A tryptophan sits near one end of a helical face on orotate phosphoribosyltransferase from Pyrobaculum calidifontis, the target here. From it runs a row of serines, flanked by leucines and bordered by charged side chains.

Target sequence: MKALIDAGVVKFGRFVLSSGIESPFYVDLRRALGHPDLVKWVVSGYLSALSRLKFDVLLGVATGGIPYASILGYLLQKPFGYVRAGAKGYGTMQAVEGADVAGLAAVVVDDVLTTGNSLINAIKAVREAGGEVVGALVFLDREQCGSQNVRRETGVEVFSVYKMRELLETLKPYIGEGHYRAAVEYLAKWSC

The starting design is a minibinder of 64 residues: MLSRKELYDELREDLVDVNKFIEEFFEKNGIEESDSPEFDALFDVLVEVMREFVKNGFTYDQYR

In silico complex, binder last:
Amino acid sequence: MKALIDAGVVKFGRFVLSSGIESPFYVDLRRALGHPDLVKWVVSGYLSALSRLKFDVLLGVATGGIPYASILGYLLQKPFGYVRAGAKGYGTMQAVEGADVAGLAAVVVDDVLTTGNSLINAIKAVREAGGEVVGALVFLDREQCGSQNVRRETGVEVFSVYKMRELLETLKPYIGEGHYRAAVEYLAKWSC
Amino acid sequence: MLSRKELYDELREDLVDVNKFIEEFFEKNGIEESDSPEFDALFDVLVEVMREFVKNGFTYDQYR
Repeated sequence: MKALIDAGVVKFGRFVLSSGIESPFYVDLRRALGHPDLVKWVVSGYLSALSRLKFDVLLGVATGGIPYASILGYLLQKPFGYVRAGAKGYGTMQAVEGADVAGLAAVVVDDVLTTGNSLINAIKAVREAGGEVVGALVFLDREQCGSQNVRRETGVEVFSVYKMRELLETLKPYIGEGHYRAAVEYLAKWSC
Repeated sequence: MLSRKELYDELREDLVDVNKFIEEFFEKNGIEESDSPEFDALFDVLVEVMREFVKNGFTYDQYR
């Protein structure tokens, strides 16, 4: 778990999110890709979560989900692809790339769940392409109402390898009491 | 150290808690770095278990 801090996947301090809200932590699971052994640990968690789902195809949410959906698809010998970001400019363009999803059971994969907007949009795009979304899978749920928003908007259950509070407990020995307390207070403030 | 068969059987039983299994495996075997032959072997077995589940159309809940 200390490896997440050492690799810069999880950082503590003061970060301004795109929403303008100040967060005591920052998570970037894309940084794990530079550390093959950390990738192995991350992928092990995804495999564990996938054991509960019966599916035909894996689709990564651009961009952070694409590497992990690809690794999982290769390891499990399953068709895979991804959902493009920002497909609105083409109107009628299919946002789903790679594997054909029509008539198939799809799992949508992302790295970090925040508000859920990216997952919601990806689920809708897969459904528009004729796929059945049987689940959404993320490595980290930041516990900022994302899973509730996804379920409300789409009816799809989100499976997470970690919730942020769980991750904080395992990181507590390495981050100090001040950072830990600030993170717990932040989660309590912004939870549903 | 567990044999490959023993590791396979234990991973099949704990498939929904693999991260905890890995942490305990590291502790019991004195593994401090994830870049280790022991973790490579564990990961290979995990992939094998999952390939069996996926190929046969099983989920963990159906297995148990």

Its third helix lies along this face, with loops and the start of its second helix touching alongside. All structures and shifts in binding described here are computed, not measured.

The first mutant changes binder Val16 to Gly, Ile22 to Leu and Ser34 to Leu: probably a better binder, by prediction. Ser34 only grazes target Asp37, whereas leucine rests against target Asp37, Leu38 and Trp41, plausibly covering a nonpolar patch that serine cannot. Binder position 16 gives up its side-chain contact with target Arg52 and makes a backbone hydrogen bond to it, while position 22 stays marginal. No change can be credited alone, and all three carry forward.

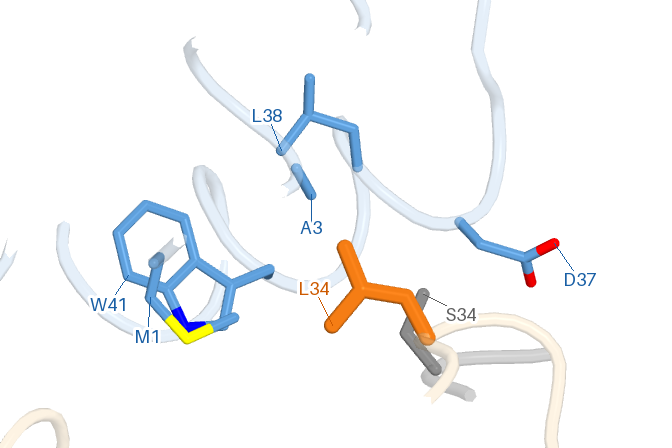
Binder Ser34 (gray) to Leu (orange), with target Asp37, Leu38, Trp41 and their neighbors in blue. Each close-up shows one of several predicted models, with close polar atoms joined by dashes; some don't hold up in repeat predictions, and the text doesn't count them.

As a variant of the best design so far, the mutant with Asn19 to Met, Leu34 to Lys and Asp40 to Ile is predicted to be a far weaker binder. It cannot be placed reliably on the target, so only the old contacts offer clues. Isoleucine cannot keep the salt bridge from binder Asp40 to target Lys40, and lysine brings a charge to the patch around target Leu38 and Trp41.

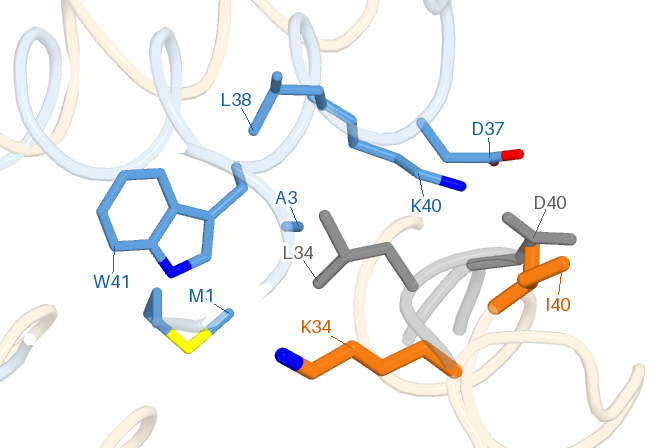
Leu34 to Lys and Asp40 to Ile, laid onto the earlier pose beside target Asp37, Leu38, Lys40 and Trp41.

For Val18 to Tyr, Leu34 to His and Phe43 to Asp, the computed call is far worse. No dependable pose emerges. Binder Phe43 normally lies against target Lys40, Val43 and Leu75, a largely nonpolar setting where a carboxylate would probably be costly to bury. Tyrosine may also be too large for the place binder Val18 occupies against target Ser44 and Ser48.

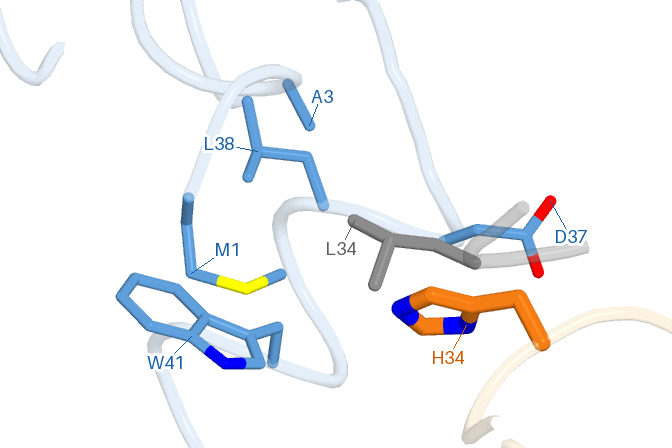
Leu34 to His, laid onto the earlier pose beside target Asp37, Leu38 and Trp41.

The model says that Tyr8 to Lys, Asp44 to Glu and Phe58 to Leu together strengthen the interface. None of these binder positions touches the target steadily, before or after, so their contacts do not explain the gain. Binder Gly57 does acquire a backbone hydrogen bond to target Lys54, perhaps because its loop settles differently. All three changes join the best design so far.

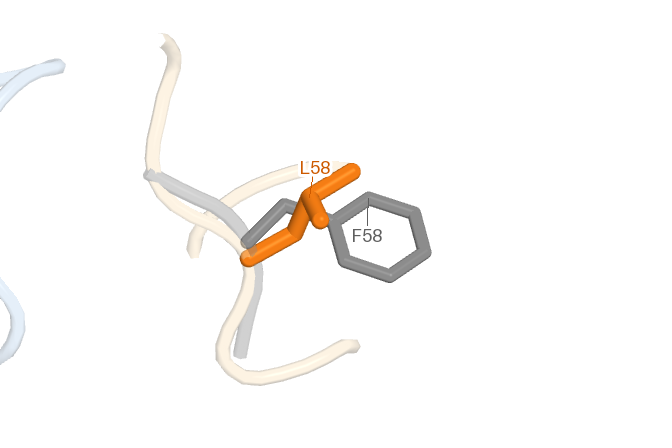
Phe58 to Leu, with no target residue near enough to draw.

Changing Leu15 to Asn, Val18 to Ala and Asn19 to Ser seems to hurt predicted binding badly. Binder Leu15 lies against target Ser51, but asparagine merely brushes target Arg52. The pose shifts, and although binder Ser19 finds hydrogen bonds to target Val161 and Glu166, the backbone from binder positions 15 to 18 loses its bonds to target Ser48. The new bonds are apparently a poor exchange.

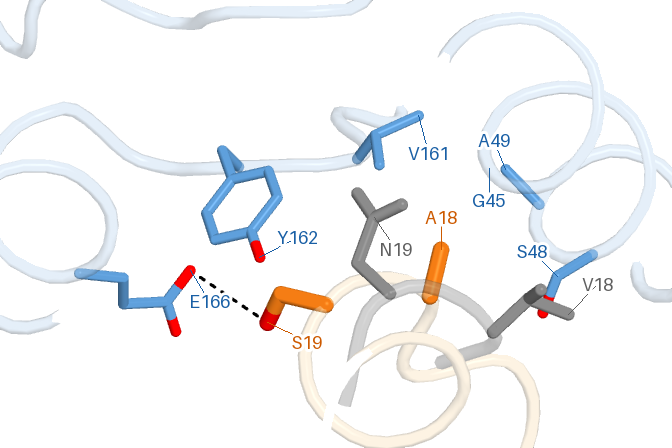
Val18 to Ala and Asn19 to Ser, with the old binder laid onto the new pose near target Ser48, Val161, Tyr162 and Glu166.

Val18 to Ala, Phe25 to Met and Val54 to Ala appear to impair modelled binding severely. Binder Ala18 still touches target Ser48 but no longer reaches target Ser44, and binder Ala54 hardly meets target Lys78. The pose moves, and backbone bonds to Ser48 disappear again, suggesting that valine's bulk helps seat this segment. Binder position 25 has no steady target contact either way.

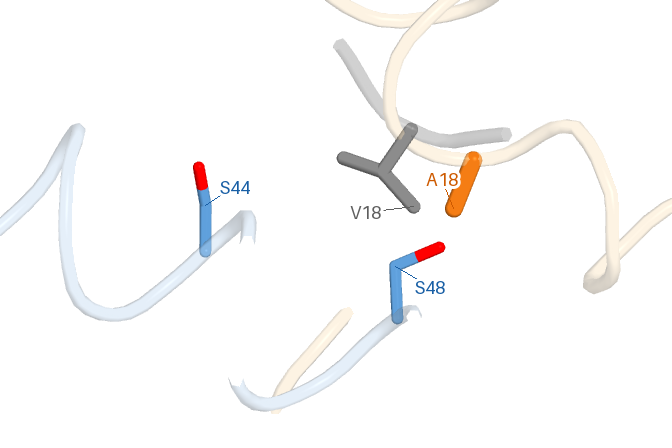
Val18 to Ala, beside target Ser44 and Ser48.

Asn19 to Ser, Glu23 to Lys and Val54 to Ala: probably a much worse binder, according to the model. Binder Lys23 gains a salt bridge to target Glu166 and a hydrogen bond to the backbone of target Val161. However, the shorter side chains at 19 and 54 pull away from target Tyr162 and Lys78, and binder Gly16 and Asp17 release target Ser48. These losses seem to outweigh the added charge pair.

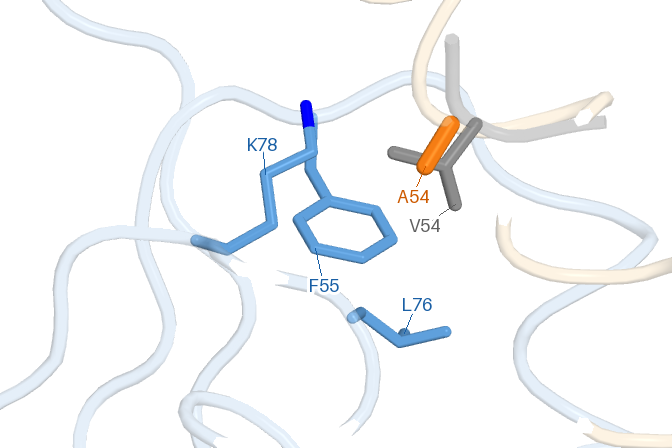
Val54 to Ala, near target Phe55, Leu76 and Lys78.

Set against the best design so far, the mutant with Leu34 to His, Met50 to Phe and Gly57 to Tyr is expected to bind much more weakly. Its placement is uncertain. Flexible binder Met50 fits among target Leu47, Leu50, Ser51 and Leu76, where a rigid ring may not. Histidine is also more polar than leucine, and tyrosine could distort the loop that bonds to target Lys54.

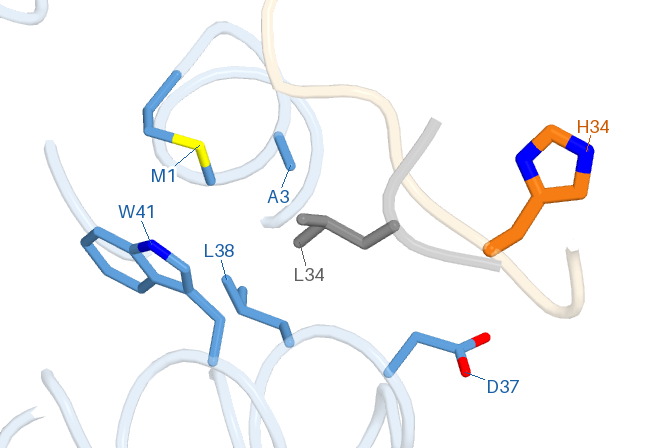
Leu34 to His, superimposed on the earlier pose near target Met1, Asp37, Leu38 and Trp41.

On Leu15 to Ser, Val45 to Thr and Gln62 to Asp, the predicted verdict is far worse. Serine keeps neither leucine's contact with target Ser51 nor its backbone bond to target Ser48. Binder Asp62 forms a salt bridge with target Lys54, but binder Asp61 loses its own with target Arg52. With binder position 45 lacking steady contact, the missing leucine is a plausible cause, though not an isolated one.

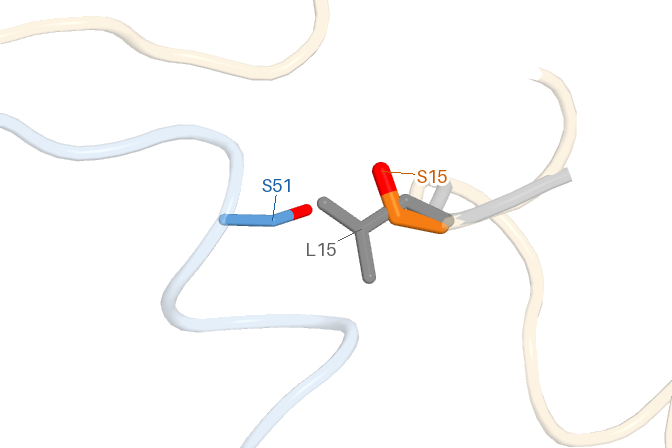
Leu15 to Ser, beside target Ser51.

The model says that Leu15 to Ala, Leu46 to His and Asp61 to Glu greatly weaken the interface. Binder position 15 again disengages, and Glu61, despite keeping the charge, fails to pair with target Arg52. Binder His46 still meets target Ser44 and Leu47, but a polar ring probably suits that leucine less well.

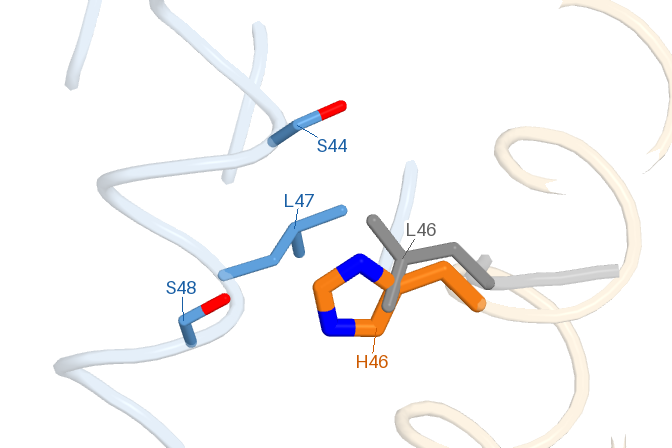
Leu46 to His, against target Ser44, Leu47 and Ser48.

The changes Leu46 to Met, Arg51 to Asp and Tyr60 to Thr seem to do great harm to computed binding. Binder Arg51 lies along target Leu76 and donates a hydrogen bond to the backbone of target Leu75, a job for which aspartate has neither the reach nor the donor. Binder Met46 loses touch with target Leu47. Binder Thr60 keeps the main-chain bond to target Ser51, so the visible damage lies elsewhere.

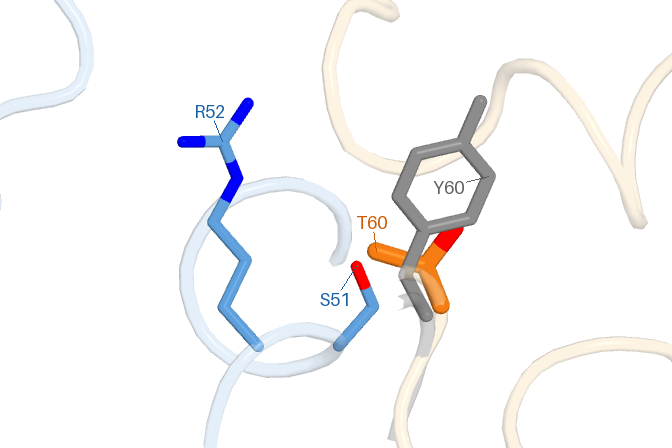
Tyr60 to Thr, next to target Ser51 and Arg52.

Asn19 to Ile, Phe43 to Trp and Tyr60 to Gln appear to impair predicted binding sharply. The contacts explain little, since most persist or grow: binder Ile19 reaches target Trp41, Gly45 and Val161, and binder Trp43 adds target Ser44 and Leu47. Binder Met50 does leave target Leu76, which may mean that the larger ring disturbs how the helix sits.

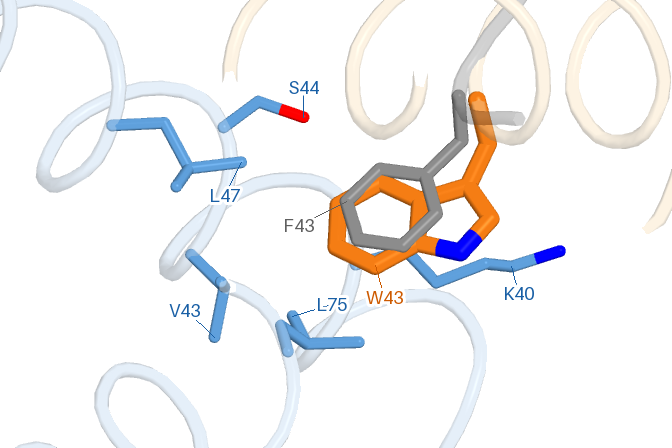
Phe43 to Trp, among target Lys40, Val43, Ser44, Leu47 and Leu75.

Leu34 to Arg, Asp35 to Lys and Leu46 to Ser: by prediction, probably a far poorer binder. Both positive side chains touch target Asp37 without forming a salt bridge. Binder Arg34 gives up leucine's contacts with target Met1 and Leu38, and binder Ser46 scarcely reaches target Leu47. Lost nonpolar packing is the likely cost.

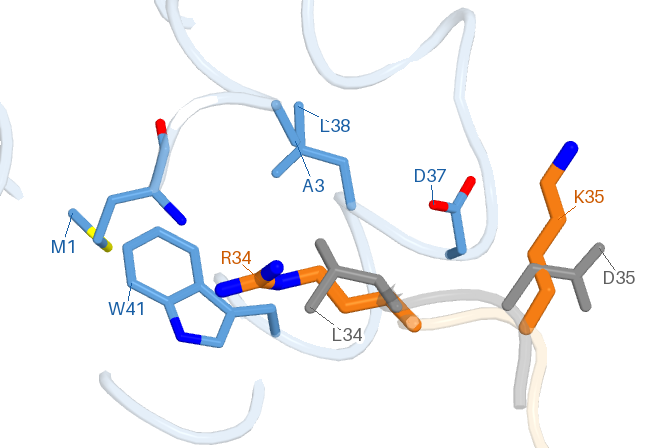
Leu34 to Arg and Asp35 to Lys, near target Met1, Asp37, Leu38 and Trp41.

As a variant of the best design so far, the mutant with Gly16 to Trp, Val18 to Asn and Arg51 to Ile is computed to be a much weaker binder. The model finds no trustworthy arrangement. The first two changes could upset the binder backbone that bonds to target Ser48 and Arg52, and isoleucine cannot replace arginine's hydrogen bond to target Leu75.

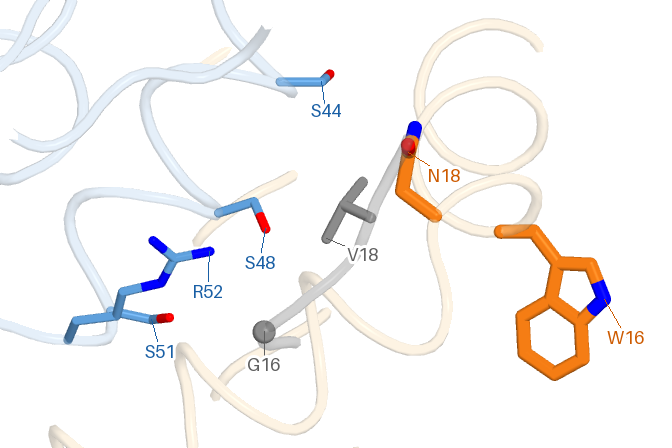
Val18 to Asn and Gly16 to Trp, laid onto the earlier pose beside target Ser44, Ser48, Ser51 and Arg52.

For Phe39 to Tyr, Phe43 to Trp and Gln62 to Lys, the modelled call is worse. Binder Tyr39 stays against target Lys40 and Trp41 and adds a hydrogen bond to target Ser44, while binder Trp43 again spreads farther than phenylalanine. Binder Lys62 only skims target Arg52, and the bond from binder Gly57 to target Lys54 is lost. Crowding by the larger rings or repulsion at this positive edge could be responsible.

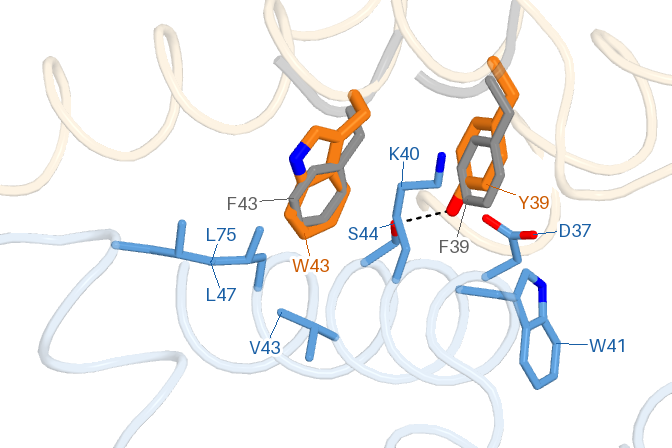
Phe43 to Trp and Phe39 to Tyr, with target Lys40, Trp41, Val43, Ser44, Leu47 and Leu75.

The best design overall is the fourth mutant, which is predicted to bind far better than the start. It carries Tyr8 to Lys, Val16 to Gly, Ile22 to Leu, Ser34 to Leu, Asp44 to Glu and Phe58 to Leu.

Its sequence is: MLSRKELKDELREDLGDVNKFLEEFFEKNGIEELDSPEFDALFEVLVEVMREFVKNGLTYDQYR

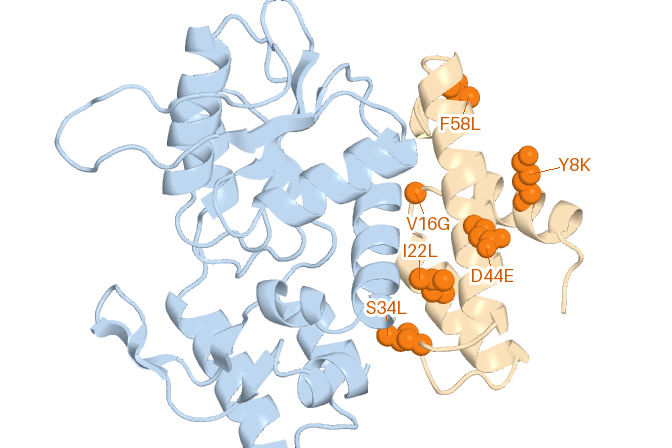
The final complex, with the target in pale blue, the binder in pale orange and side chains that differ from the start as orange spheres.

The predictions favor a nonpolar stripe on the binder's third helix, made of Phe39, Phe43, Leu46, Val47, Met50 and Val54, running from target Trp41 across Leu47 and Leu75 to Lys78. They also favor a leucine at binder position 34, over target Leu38 and Trp41. Binder Leu15, Gly16 and Val18 suit the segment whose backbone bonds to target Ser48. Around the rim, the preferred design pairs binder Asp40 with target Lys40 and binder Asp61 with target Arg52, and bonds binder Arg51 to the backbone of target Leu75. Binder Gly57 and Tyr60 add backbone bonds to target Lys54 and Ser51.

Because every mutant combines changes, the preference at any single position remains an inference. On the binder, the predictions disfavor small or polar residues at 15 and 46, shrinking the valines at 18 and 54, histidine or a positive charge at 34, and aspartate or tryptophan at 43. They give no support to adding contacts at the edge when the price is nonpolar packing or the backbone bonds to target Ser48.